Researcher: An arginine on one of the target's loops reaches across to an aspartate of the starting nanobody. The target is a phage tail protein from Enterobacteriaceae.

Target sequence: MDNYPIGSPIPWPSTTPPPGYFLMAGQRFSCGSYPQLARAYPGCVLPDLRGVFIRGLDNGRGLDPGRSVLSYQGDQSNMTASTGGDLKGHHHGMTYYYPGPQEVRPKNVAFNYIVRAG

Starting nanobody: QVQLQESGGGLVQAGGSLRLSCAASGSINSILVADWDRQAPGKQRELVATINSGDDTKYADSVKGRFTISRDNAKNTVYLQMNSLKPEDTAVYYCNALIELSPDRQALYWGQGTQVTVSS

This is the structural model for those sequences.
Amino acid sequence: MDNYPIGSPIPWPSTTPPPGYFLMAGQRFSCGSYPQLARAYPGCVLPDLRGVFIRGLDNGRGLDPGRSVLSYQGDQSNMTASTGGDLKGHHHGMTYYYPGPQEVRPKNVAFNYIVRAG
Amino acid sequence: QVQLQESGGGLVQAGGSLRLSCAASGSINSILVADWDRQAPGKQRELVATINSGDDTKYADSVKGRFTISRDNAKNTVYLQMNSLKPEDTAVYYCNALIELSPDRQALYWGQGTQVTVSS
């Protein structure tokens, strides 16, 4: 009775989509064979949603400004290190951020994302 | 049954080159997306390069300009050409692929990995 709109990402709990659905992993698809999917993704390339979170587009709210629909955002990891030293009568403590080896992330449960192709 | 088999790993001196291959066997229609990942001991697995069936490619910043991903549809094989190798490139390299089994069926497959060791 109810169907997801063609092009909408759908969480799926296995690596095998049902017939008529594709994993969203950055592949090209035939615009001619899947014209409705092509309306959602006019370049006829699905976004690669493996290993990423979907975030609501900011739309001027100010929490994630400057984003476009479907844009990619890399992880941001902060490691704080301080150098403190006595340079003969001087003490300079510095705090700085640099890329860490691990991303900062909430607790999560991994699903694949699939899309109804047609 | 579809399987991915990596090959071409080995020991090489810094500045050298290697070419990795990932061959898909079994009854497949095509390879839609292929990735090369790598994992060094004690480190997280990282994406190195990806390619789709339209030859759209993406590379990790650490390998841009040195590594090239490519594919050969006739052989159902994906390659990673690794040039100007550094000791930091030492890792197990894994192939992953989204395989088209039939026009409306796609599934992900993973290889077992091949060791690349770059000596200083």

What holds the two together?

Modeller: That salt bridge joins target Arg50 to nanobody Asp35 in CDR1. CDR2 meets the target's Gly26 and Arg28, while CDR3 rests on its Phe22, Leu23 and Gln27. Numbering runs sequentially along each chain, with no antibody scheme. All structures and binding effects here are computed, and only experiments could confirm them.

Researcher: Each candidate mutates the incumbent, the best nanobody so far. Gly54 in CDR2 grazes target Arg28. Should I expect Gly54Ser to leave binding intact, or change it?

Modeller: Change it, much for the worse, by prediction. No reliable pose emerges. Such a light contact explains little, though the loop may need a backbone shape that glycine allows.

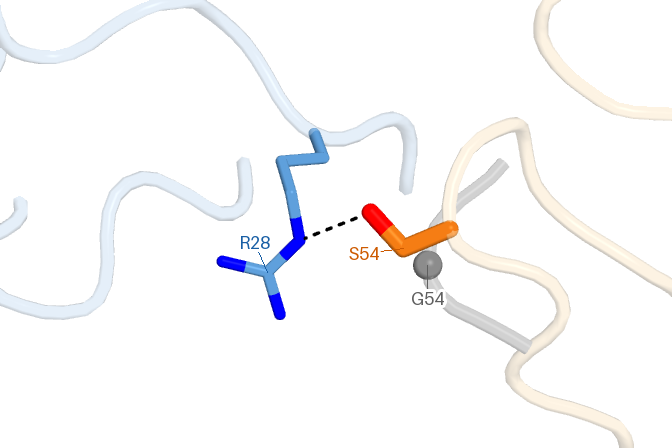
Gly54Ser beside target Arg28, with the old side chain gray, the new one orange and target residues blue. Each close-up shows one of several predicted models, with close polar atoms joined by dashes; the text follows the consensus of the predictions, so the two can differ.

Researcher: Ile28 in CDR1 has no lasting target contact, and Asn52 in CDR2 hydrogen-bonds to the backbone of target Gly26. In the model, does Ile28Leu with Asn52Tyr tighten or loosen the complex?

Modeller: It tightens the modelled complex, and this becomes the incumbent. Tyr52 lies against target Gly26 and Asp48 and hydrogen-bonds to the latter. Nanobody Ser53 now packs against target Arg28, which loses its salt bridge to nanobody Asp56. Leu28 still makes no regular contact, so tyrosine is the likelier cause, although neither mutation is isolated.

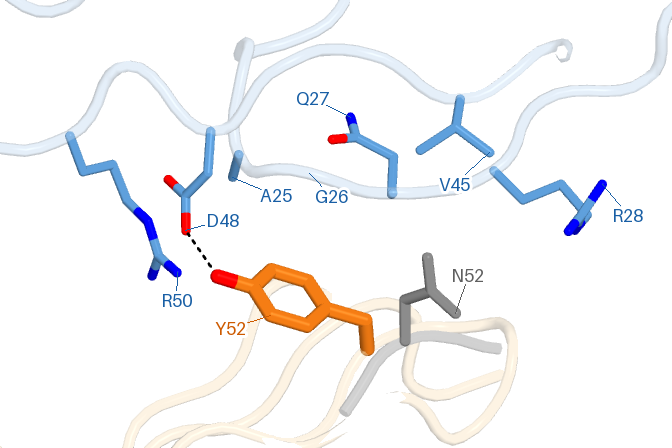
Asn52Tyr with target Gly26, Arg28, Asp48 and Arg50.

Researcher: Nanobody Thr50 brushes target Arg50, and Asp104 in CDR3 skims target Gly20, Phe22 and Tyr34. Is the variant with Thr50Gly and Asp104Glu predicted to bind more strongly?

Modeller: No, it is predicted to bind far more weakly, with no dependable pose. Removing the threonine side chain might unsettle CDR2, but these faint contacts don't reveal which mutation matters.

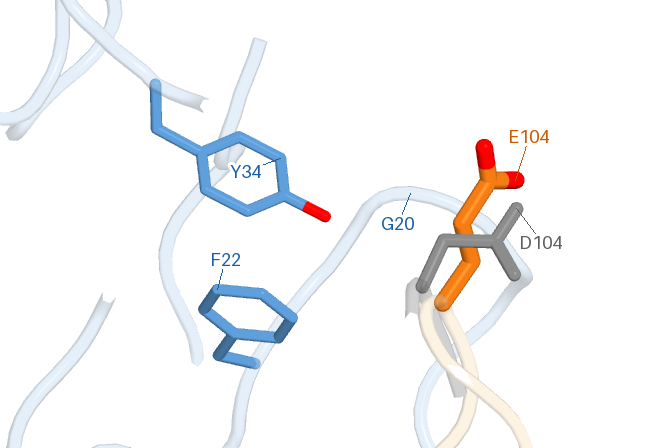
Asp104Glu with target Gly20, Phe22 and Tyr34.

Researcher: Val33 in CDR1 rests on target Gln27, while nanobody Tyr52 contacts target Gly26 and Asp48. What's the binding outcome of Val33Thr with Tyr52Thr?

Modeller: A large predicted reduction, and the nanobody cannot be placed with confidence. Threonine makes position 33 more polar and shortens position 52 considerably. Either could be responsible.

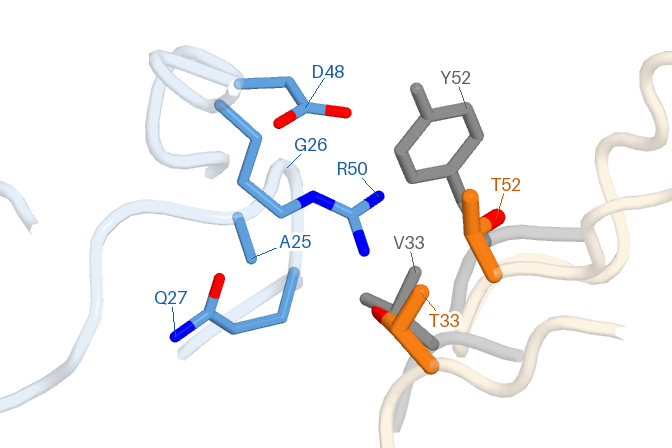
Val33Thr and Tyr52Thr with target Gly26, Gln27 and Asp48.

Researcher: Should I expect Tyr52Leu alone, replacing the ring that lies on target Gly26 and bonds to target Asp48, to preserve binding or change it?

Modeller: Change it, sharply for the worse in the model, which finds no convincing pose. Leucine offers hydrophobic bulk but neither a flat face nor a hydrogen-bond donor, and this patch probably needs more than bulk.

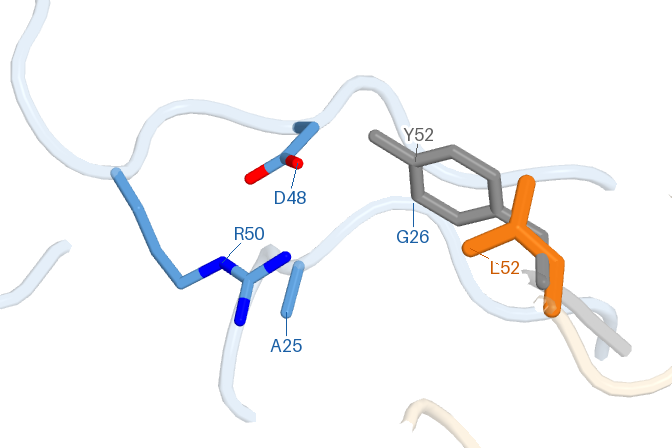
Tyr52Leu with target Gly26, Asp48 and Arg50.

Researcher: Tyr52Val replaces that same partner of target Gly26 and Asp48. Does it tighten or loosen the modelled complex?

Modeller: It loosens the modelled complex greatly, again leaving the pose uncertain. Valine is shorter still and has no polar group, so it presumably shares leucine's shortcomings.

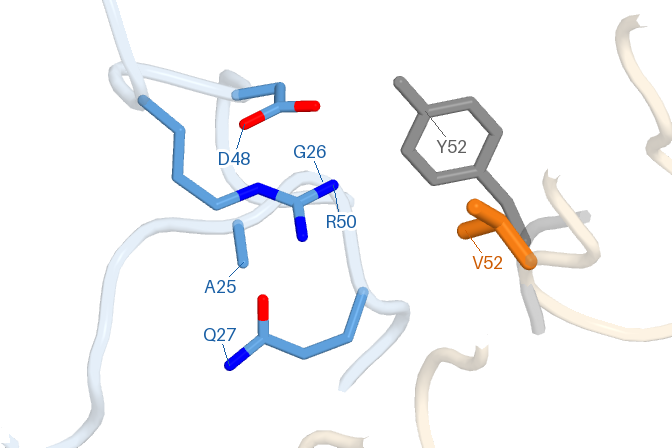
Tyr52Val with target Ala25, Gly26 and Asp48.

Researcher: Leu98 in CDR3 sits against target Leu23 and Gln27. Is the Leu98Phe variant predicted to bind more strongly?

Modeller: No, predicted binding is much weaker, and no trustworthy pose results. Both side chains are hydrophobic, so I suspect shape: a broad, rigid ring may not fit the space leucine fills.

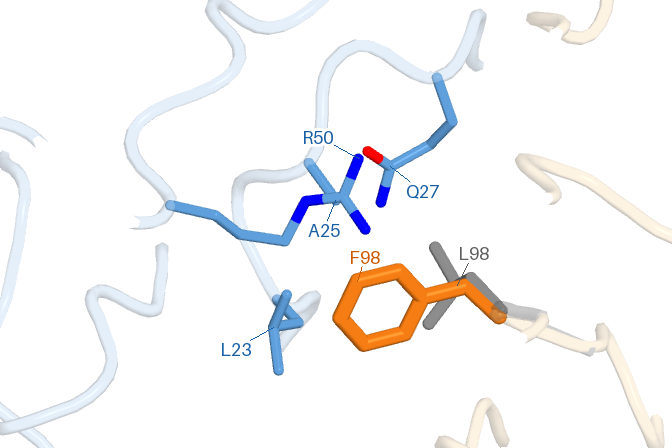
Leu98Phe, laid onto the earlier design's pose, with target Leu23, Ala25, Gln27 and Arg50.

Researcher: Ser53 in CDR2 packs against target Arg28 and hydrogen-bonds to its backbone. What's the binding outcome of Ser53Asn?

Modeller: A predicted improvement, making this the incumbent. Asn53 keeps both interactions, and nanobody Val33 gains packing against target Ala25. The somewhat larger amide may seat the nanobody more snugly while still satisfying the target's backbone.

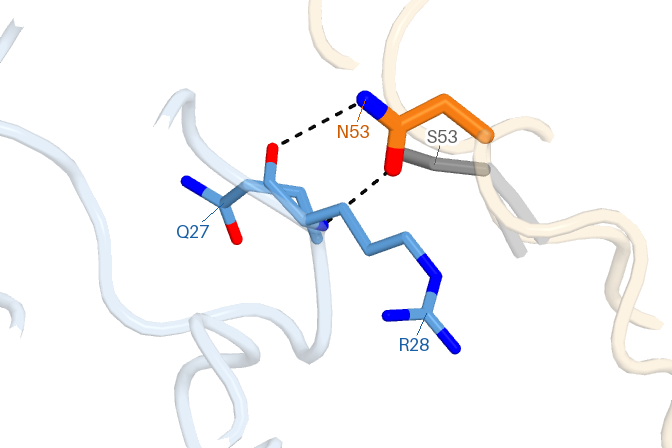
Ser53Asn with target Gln27 and Arg28.

Researcher: Leu32 in CDR1 leans on target Gln27. Should I expect Leu32Tyr to leave binding intact, or change it?

Modeller: Change it, for the worse, according to the prediction. Tyr32 still packs there, but Gln27 loses its contact with nanobody Leu98 and its hydrogen bond with nanobody Gln106. That CDR3 glutamine instead touches target Pro17 and bonds to the backbone of target Tyr21 and Leu23. The ring may crowd its neighbours, and their new contacts apparently don't compensate.

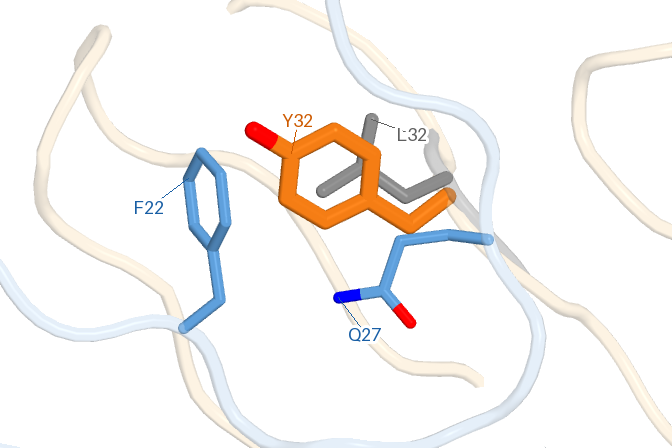
Leu32Tyr with target Phe22 and Gln27.

Researcher: In this incumbent, Tyr52 still covers target Gly26 and bonds to target Asp48. In the model, does Tyr52Asp tighten or loosen the complex?

Modeller: It loosens the modelled complex substantially. Asp52 only grazes target Gly26 and Arg28. Nanobody Asp56 regains its salt bridge with that arginine, but nanobody Val33 leaves target Ala25. Aspartate lacks the ring and ordinarily cannot donate a hydrogen bond, and its charge may also be unwelcome near the target's Asp48.

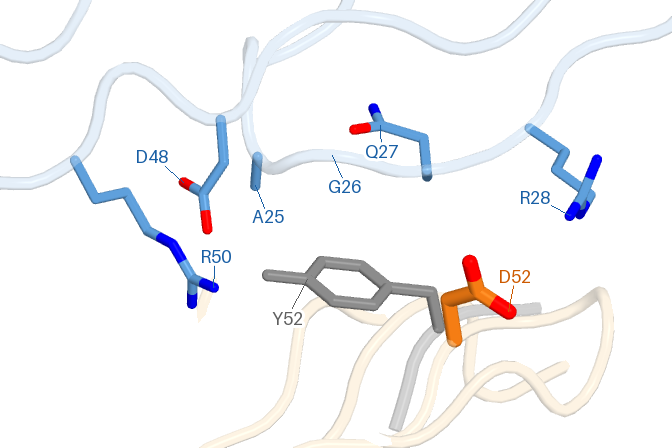
Tyr52Asp with target Gly26, Arg28 and Asp48.

Researcher: Pro103 in CDR3 hydrogen-bonds through its backbone to target Tyr34. Is the Pro103Lys variant predicted to bind more strongly?

Modeller: No, predicted binding is comparable, so the incumbent stays. Lys103 hardly touches the tyrosine, but neighbouring Asp104 picks up a hydrogen bond to it. The loop seems able to exchange one link for another.

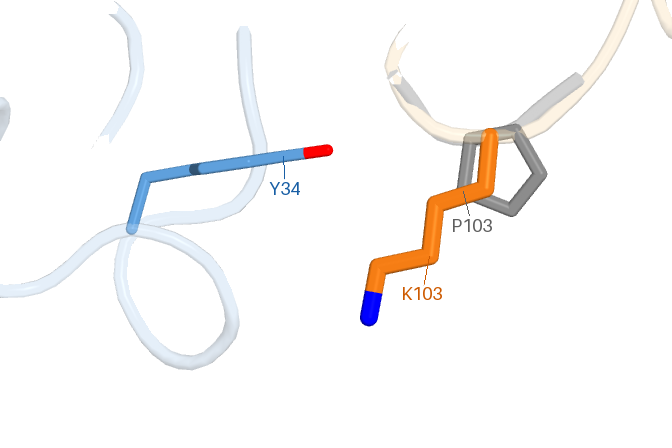
Pro103Lys with target Tyr34.

Researcher: Nanobody Asn53 lies against target Arg28 and bonds to its backbone. What's the binding outcome of Asn53Gln?

Modeller: A steep predicted reduction. Gln53 retains both interactions, yet nanobody Val33 loses target Ala25 and nanobody Leu108 loses target Thr15. Since serine and asparagine both fit, the extra methylene may hold the bond only by shifting the nanobody away elsewhere.

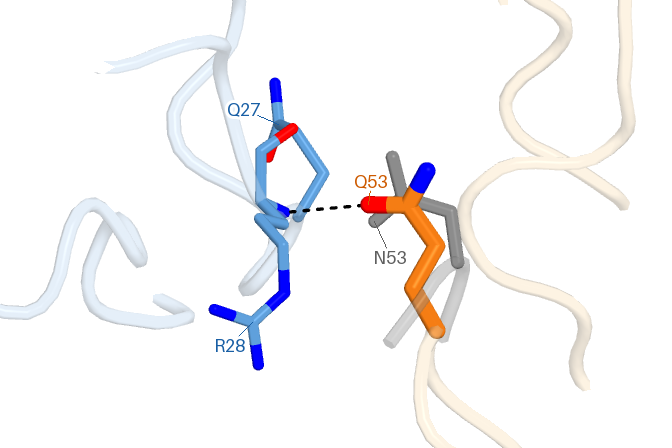
Asn53Gln with target Gln27 and Arg28.

Researcher: Nanobody Leu32 packs against target Gln27, and nanobody Asp35 pairs with target Arg50. Should I expect Leu32Phe with Asp35Ile to preserve binding or change it?

Modeller: Change it, greatly for the worse, by prediction, with no credible pose. Isoleucine cannot balance the arginine's charge, and phenylalanine may crowd position 32 as tyrosine seems to. Their shares cannot be separated.

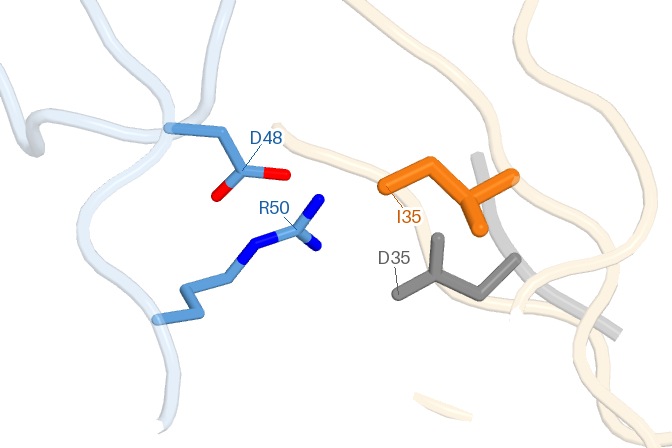
Asp35Ile with target Asp48 and Arg50.

Researcher: Asp35Gln alters that same partner of target Arg50, and Leu108Gln replaces a CDR3 residue resting on target Thr15 and Leu23. Together, do they tighten or loosen the modelled complex?

Modeller: They loosen it markedly in the model. Gln35 offers the arginine a neutral hydrogen bond in place of the salt bridge, and Gln108 merely brushes target Thr15, Leu23 and Arg50. Lost charge pairing and lost hydrophobic packing are both plausible causes.

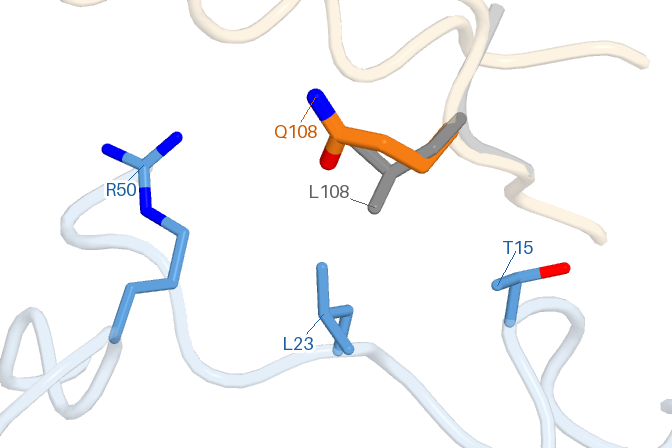
Leu108Gln with target Thr15, Leu23 and Arg50.

Researcher: Leu108Ser on its own replaces the leucine lying on target Thr15 and Leu23. Is it predicted to bind more strongly?

Modeller: No, it looks comparable in the model and isn't carried forward. Ser108 scarcely touches either residue. Nanobody Gln106 gains a bond to the backbone of target Leu23, while nanobody Leu98 loses target Gln27. The packing at 108 thus seems dispensable, which casts suspicion on Asp35Gln in the previous pair, though glutamine at 108 could have its own cost.

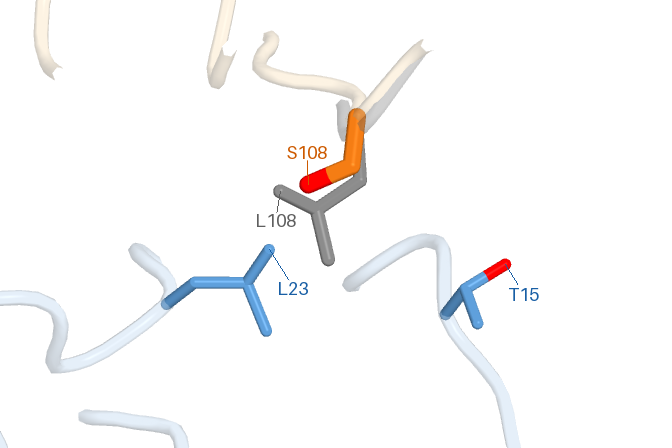
Leu108Ser with target Thr15 and Leu23.

Researcher: Nanobody Asp104 makes a backbone-to-backbone hydrogen bond with target Gly20. What's the binding outcome of Asp104Met?

Modeller: No meaningful predicted shift, so the incumbent stands. Met104 keeps that bond, which needs no particular side chain, and packs against target Gly20, Tyr34 and Ala117. Nanobody Gln106 also bonds to the backbone of target Leu23. However, nanobody Leu98 loses target Gln27 and nanobody Pro103 loses its bond to target Tyr34, so gains and losses may cancel.

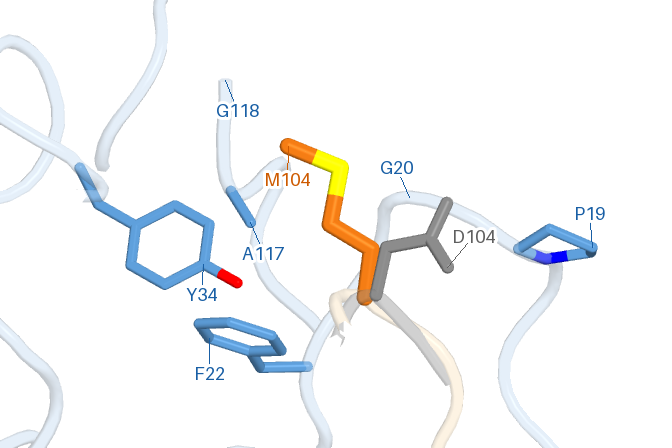
Asp104Met with target Gly20, Tyr34 and Ala117.

Researcher: Nanobody Leu32 contacts target Gln27, and nanobody Tyr52 contacts target Gly26 and Asp48. Should I expect Leu32Val with Tyr52Thr to leave binding intact, or change it?

Modeller: Change it, with a large predicted loss. Val32 still meets target Gln27, although nanobody Leu98 no longer does. Thr52 only skims target Gly26, and the bond to target Asp48 is gone. Threonine's hydroxyl probably cannot reach it, which fits the single replacements of Tyr52, but valine may contribute too.

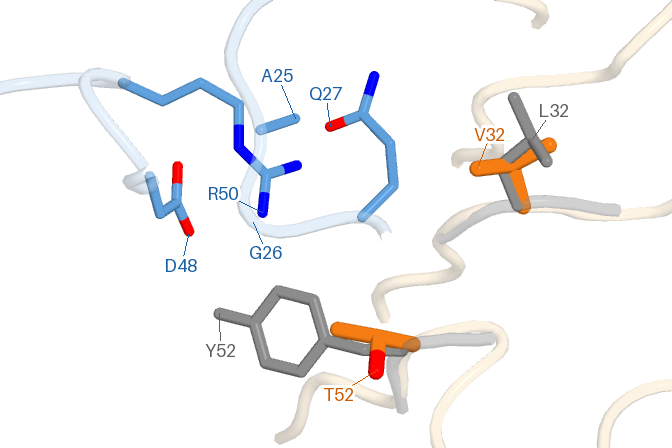
Leu32Val and Tyr52Thr with target Gly26, Gln27 and Asp48.

Researcher: Which design comes out best overall?

Modeller: The one carrying Ile28Leu, Asn52Tyr and Ser53Asn. It is predicted to bind far better than the start, with moderate confidence in its interface.

Final nanobody: QVQLQESGGGLVQAGGSLRLSCAASGSLNSILVADWDRQAPGKQRELVATIYNGDDTKYADSVKGRFTISRDNAKNTVYLQMNSLKPEDTAVYYCNALIELSPDRQALYWGQGTQVTVSS

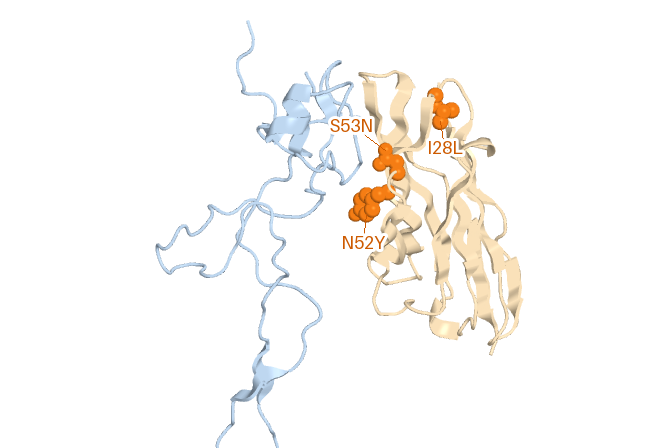
The whole final complex, with the target pale blue, the nanobody pale orange and the side chains that differ from the start as orange spheres.

Researcher: What does this target want from a binder?

Modeller: The predictions favor tyrosine at nanobody position 52, lying over target Gly26 and donating a hydrogen bond to target Asp48. Beside it they favor asparagine at 53, against target Arg28 and bonded to its backbone, and glycine at 54. They also support keeping nanobody Asp35 opposite target Arg50, although that evidence comes only from paired mutations.

Around the target's Leu23, Ala25 and Gln27, the favored nanobody side chains are aliphatic: Leu32, Val33 and Leu98, with Gln106 adding a hydrogen bond to Gln27. Nanobody positions 103, 104 and 108 each accept a very different side chain without predicted gain.

The predictions argue against aliphatic or acidic replacements for Tyr52, the longer glutamine at 53, serine at 54, aromatic rings at 32 or 98, and probably any loss of charge at 35.